Designing a minibinder against cell division protein BolA from Cellvibrionales

Target sequence: MSIDEIRALLELRFPATYIDVKYIGNQYLITVVDDKFVGKKPVQRQQLVYSALKQAIMCGTIHAVQIKTFSKNEWQQYTSNMG

Starting binder: MLKERLKKVNELENEYAEKDFSGKKRLKIAMFFNLIREMLIDVDEGGEDYEEYFPFFGFEDEEDLKEFKEEAKKYLVEKEGDLEELLKVFLKNQ

All structures here are computed, and the binding outcomes are predictions drawn from them rather than measurements.

Would passing over E13Q + L35S mean missing a better binder? Yes, predicted binding improves, and both replacements are carried forward. Glu13, in the binder's first helix, hydrogen-bonded to target Gln27; Gln13 bonds to the backbone of target Val65 instead, still resting against Ala64. Binder Leu35 only grazed the target, and Ser35 makes no steady contact. The neutral amide may suit the exposed strand, but neither replacement is tested alone.

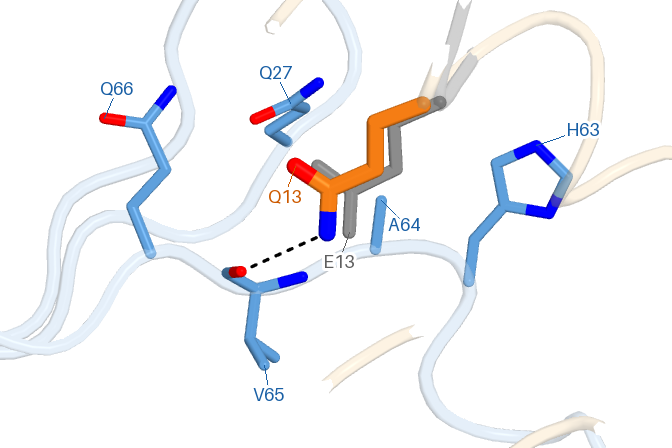
E13Q beside target Gln27, Ala64 and Val65, with the old side chain gray, the new one orange and target residues blue. Throughout, dashed lines are the polar contacts of just the one model drawn; only those that persist from model to model count as bonds in the text.

Does Q13E + A30L bind better or worse than the best design so far? Worse, by prediction. Leu30, in the second helix, reaches target Ile57, His63 and Ala64, but Glu13 gives up the bond to Val65. That loss may outweigh the added packing.

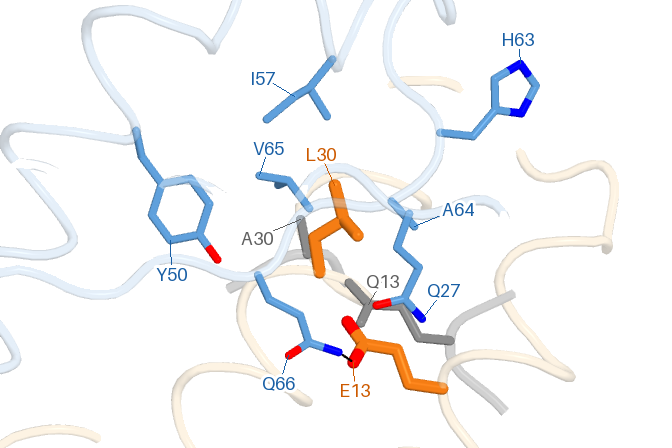
Q13E + A30L near target Gln27, Ile57, Ala64 and Val65.

Should E78K count as a downgrade? No, it is predicted to be a lateral move and is not kept. Neither side chain at this fourth-helix position steadily touches the target, which probably explains why reversing the charge matters little.

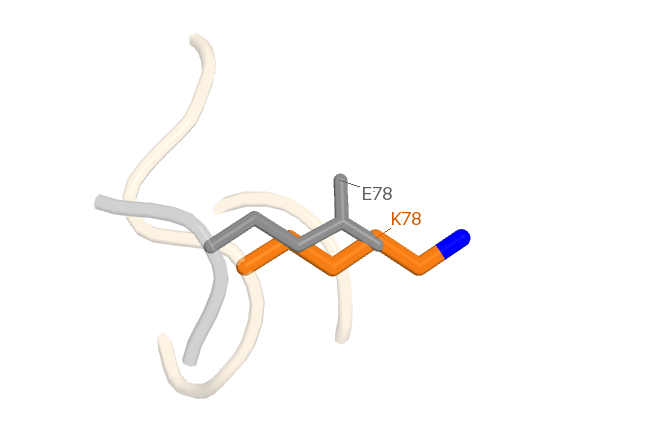
E78K, with no target residue close enough to draw.

Gain, loss or no change from E38L? A large predicted loss. Binder Glu38 only brushes target Gln46 and Ile67, yet with leucine the model finds no reliable binding arrangement. Such light contacts do not explain the drop.

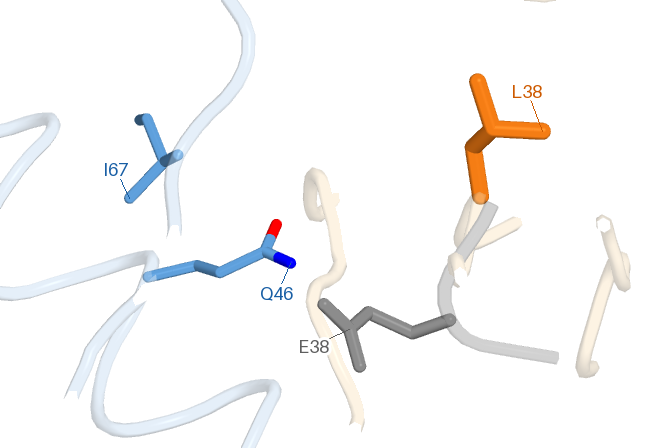
E38L laid onto the earlier design's pose, beside target Gln46 and Ile67.

Would skipping A30I + M31F cost us a better binder? No, predicted binding is about the same, so the pair is left out. Ile30 adds contact with target Ile57, while Phe31 lies against target Tyr50 as methionine did. Both replacements could be neutral, or their effects could cancel.

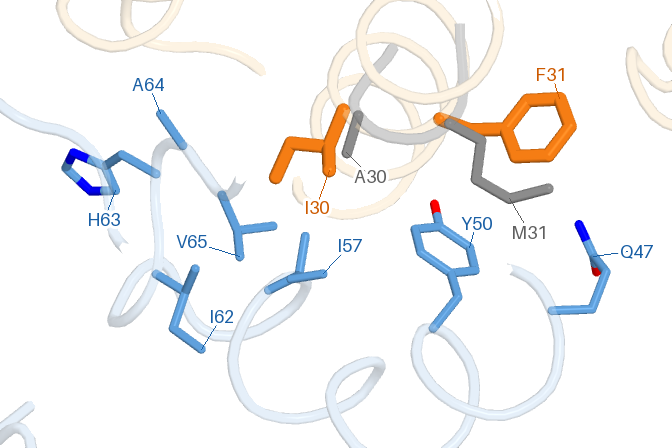
A30I + M31F near target Tyr50 and Ile57.

Is N10L likely to strengthen or weaken binding? The prediction is weaker binding. Binder Asn10 has a backbone hydrogen bond to target Gln27 and another bond to Gln66; Leu10 merely leans on Gln27. These two amides seem to prefer a polar partner.

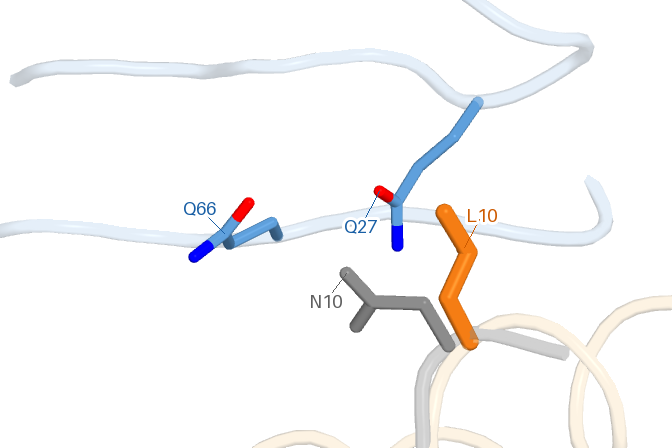
N10L beside target Gln27 and Gln66.

Is N14L + R37Q a step down? Yes, a predicted downgrade. Binder Asn14 bonds to target Gln27 and the Gly25 backbone, whereas Leu14 only touches Asn26. At binder position 37, the shorter glutamine nearly loses arginine's contact with target Gln66. Either loss could be responsible, and new hydrogen bonds elsewhere do not compensate.

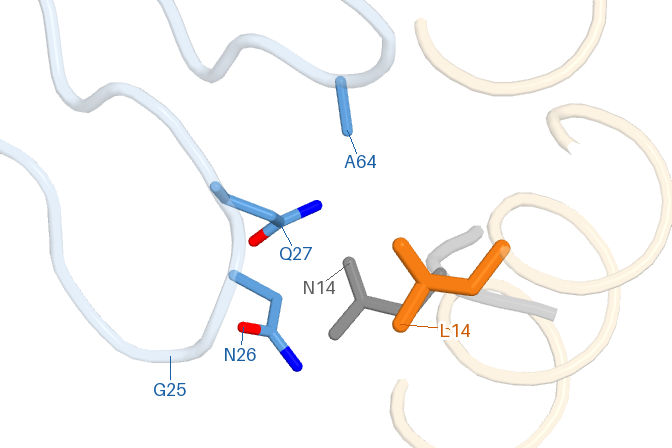
N14L near target Gly25, Asn26 and Gln27.

What does A30I alone bring: gain, loss or no change? A predicted gain, and it is carried forward. Binder Ala30 sat against target Tyr50; Ile30 settles against Ile57, Ala64 and Val65, and binder Arg26 gains a bond to the Ile57 backbone. The branched side chain probably fills this nonpolar patch better. In hindsight, Phe31 may have masked the benefit earlier.

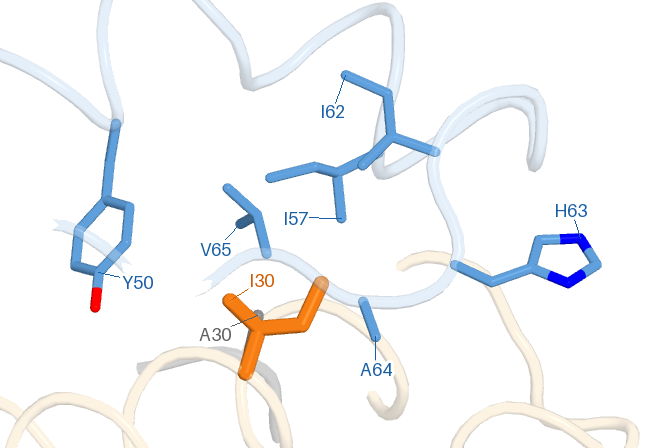
A30I among target Tyr50, Ile57, Ala64 and Val65.

Would leaving out F56I forfeit an improvement? No, binding is modelled as about equal, and phenylalanine stays. In the binder's third helix, Phe56 covers target Val43 and Gln47, while Ile56 holds only Val43. New contacts from binder Tyr53 to target Pro42 and Val43 may make up the difference.

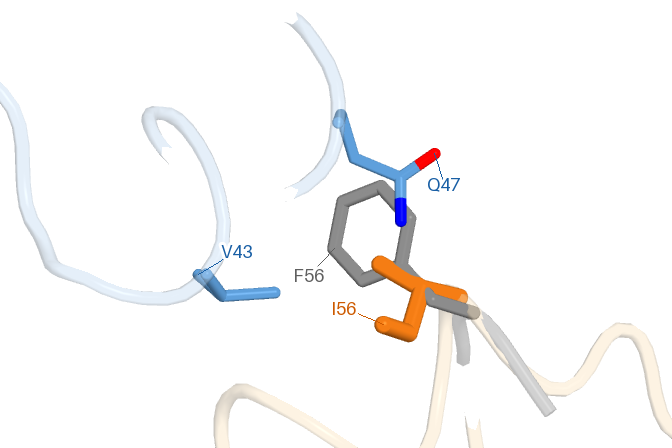
F56I beside target Val43 and Gln47.

Does K24W + R26H bind better or worse? Predicted binding drops. Binder Lys24 hardly reached the target, whereas Trp24 lies on Lys54 and Met58. His26 keeps arginine's contacts and adds a bond to the target His63 backbone. However, binder residues 13, 34 and 38 lose packing, so the local gains may come at the expense of the wider fit.

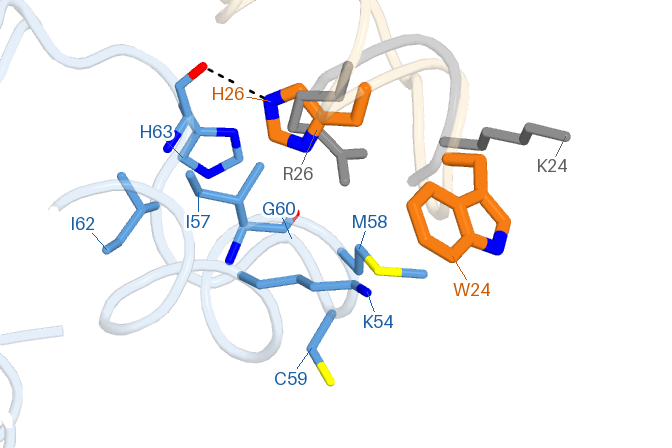
K24W + R26H near target Lys54, Ile57, Met58 and His63.

Should E52L + Y53F be considered a downgrade? No, it is a predicted upgrade, and both are carried forward. Leu52 loses glutamate's salt bridge to target Lys41 but still lies against that residue, as binder Asp49 now does too. Tyr53 touched target Val43; Phe53 also covers Pro42. Nonpolar side chains plausibly suit this end of the target helix, though the credit cannot be divided.

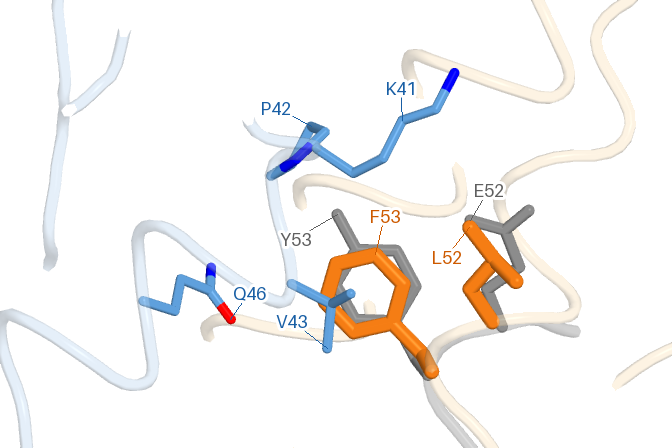
E52L + Y53F beside target Lys41, Pro42 and Val43.

Gain, loss or no change from I30A? A predicted loss. Alanine retains target Ile57 but no longer reaches Ala64 or Val65, and binder Arg26 loses its bond to the Ile57 backbone. This reversal supports the value of isoleucine here.

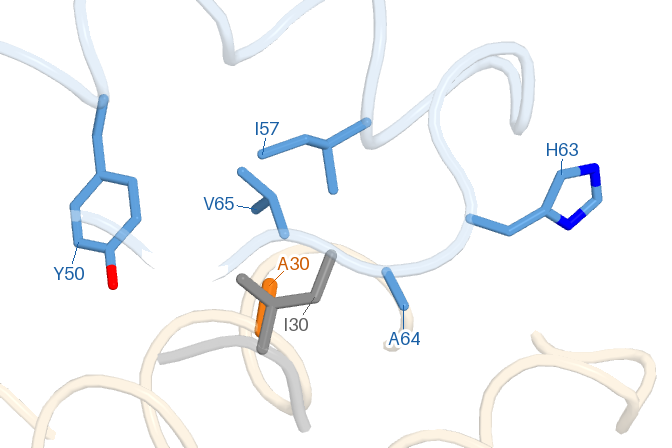
I30A near target Ile57, Ala64 and Val65.

Would dropping A17Y + F56Q mean missing a better binder? No, predicted binding declines. Tyr17 presses on target Ala64, which alanine only skimmed, and binder Gln13 loses its bond to Val65. Gln56 bonds to target Gln47 but abandons Val43. Crowding at 17 or lost nonpolar cover at 56 could each contribute.

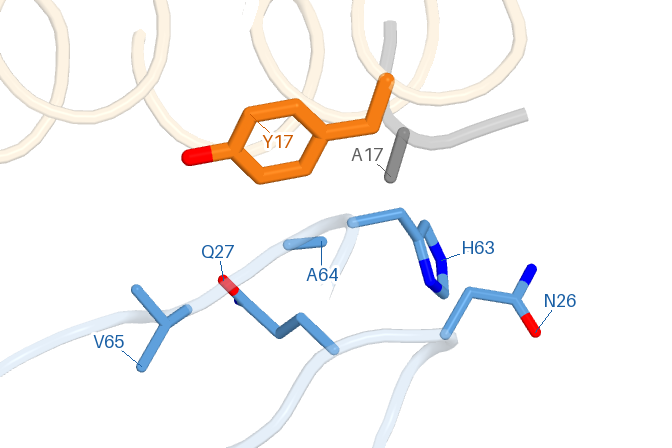
A17Y near target Asn26, His63 and Ala64.

Is I30F + F56R better or worse than the best design so far? Far worse, by prediction. Phe30 adds target Tyr50 and Ile67 but loses Ala64, and binder Arg26 lets go of Ile57. Arg56 still touches target Val43 and bonds to Gln47. The ring may be too bulky, or the charge unwelcome near target Lys41; this step cannot separate them.

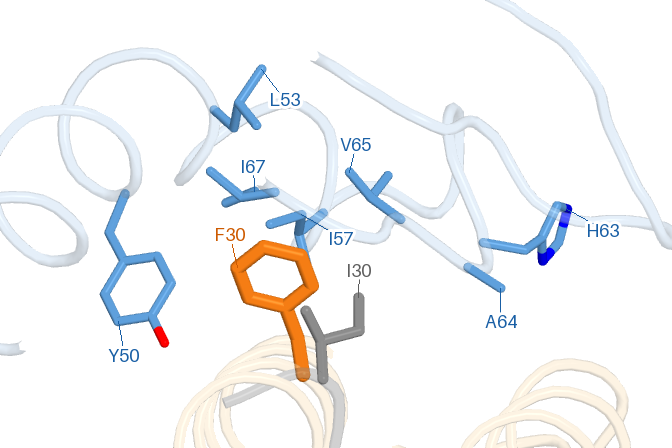
I30F among target Tyr50, Ile57, Val65 and Ile67.

Does A17F amount to a downgrade? Yes, in the prediction. Phe17 rests against target Asn26, His63 and Ala64, all scarcely touched by alanine. The extra contacts do not explain the decline, but together with the tyrosine variant it suggests little room for a ring.

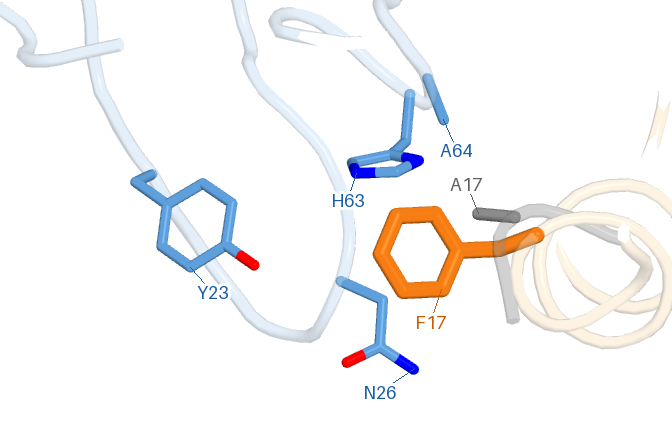
A17F beside target Asn26, His63 and Ala64.

Is S35V + E38M a gain, a loss or neither? A large predicted loss, with no trustworthy pose. Beforehand, binder Ser35 grazes target Gln46 and binder Glu38 touches Pro42. Both variants that make position 38 nonpolar fare badly, hinting that its charge or polarity matters, although Val35 may share the blame.

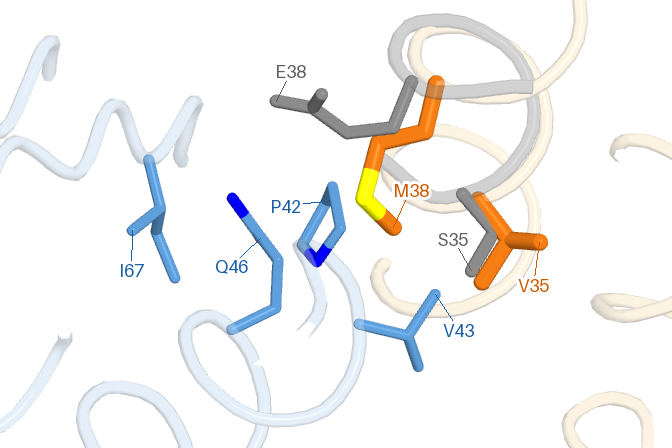
S35V + E38M near target Pro42, Val43, Gln46 and Ile67.

Would setting aside K24F + F56T sacrifice a better binder? No, binding is expected to weaken. Phe24 firms up lysine's faint contact with target Met58, but the small, polar Thr56 hardly reaches Val43 or Gln47. Lost cover there is a plausible cause, though it is not isolated.

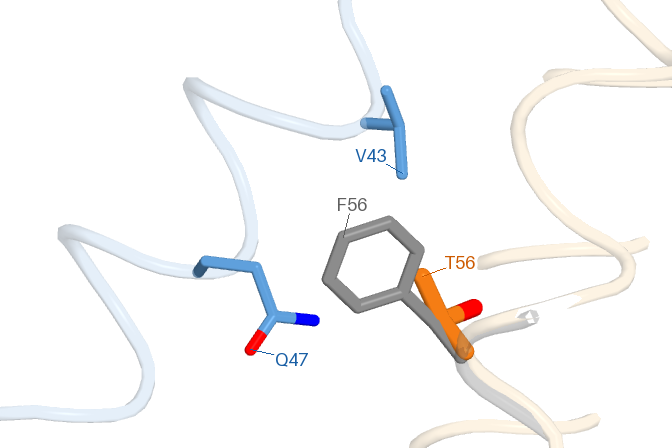
F56T beside target Val43 and Gln47.

The best design overall carries E13Q + A30I + L35S + E52L + Y53F. It is predicted to bind far better than the starting binder, with a confidently modelled interface.

Final binder: MLKERLKKVNELQNEYAEKDFSGKKRLKIIMFFNSIREMLIDVDEGGEDYELFFPFFGFEDEEDLKEFKEEAKKYLVEKEGDLEELLKVFLKNQ

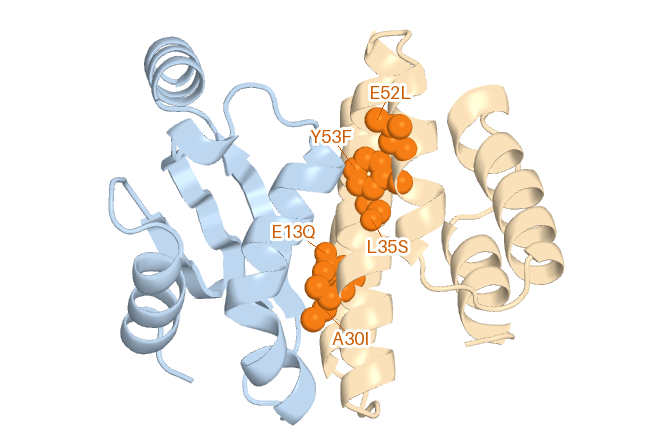
The whole final complex, with the target pale blue, the binder pale orange and side chains that differ from the start as orange spheres.

The predictions favor a binder that combines two nonpolar patches with hydrogen bonds to the target backbone. At the first patch, binder position 30 does best with isoleucine against target Ile57, Ala64 and Val65, flanked by Leu27 on target Met58 and Met31 on Tyr50. At the second, binder Leu52, Phe53 and Phe56 cover target Lys41, Pro42 and Val43, with isoleucine tolerated at 56 and binder Asp49 supplying a salt bridge to Lys41. Binder Gln13, Arg26 and Asn34 provide the bonds to the backbone of target Ile57, Val65 and Ile67.

The predictions also favor keeping binder position 10 polar, 17 small and 38 as glutamate. On less certain evidence from paired replacements, they favor retaining Asn14 and Arg37 and avoiding aromatic rings at 24 and 30 and polar side chains at 56.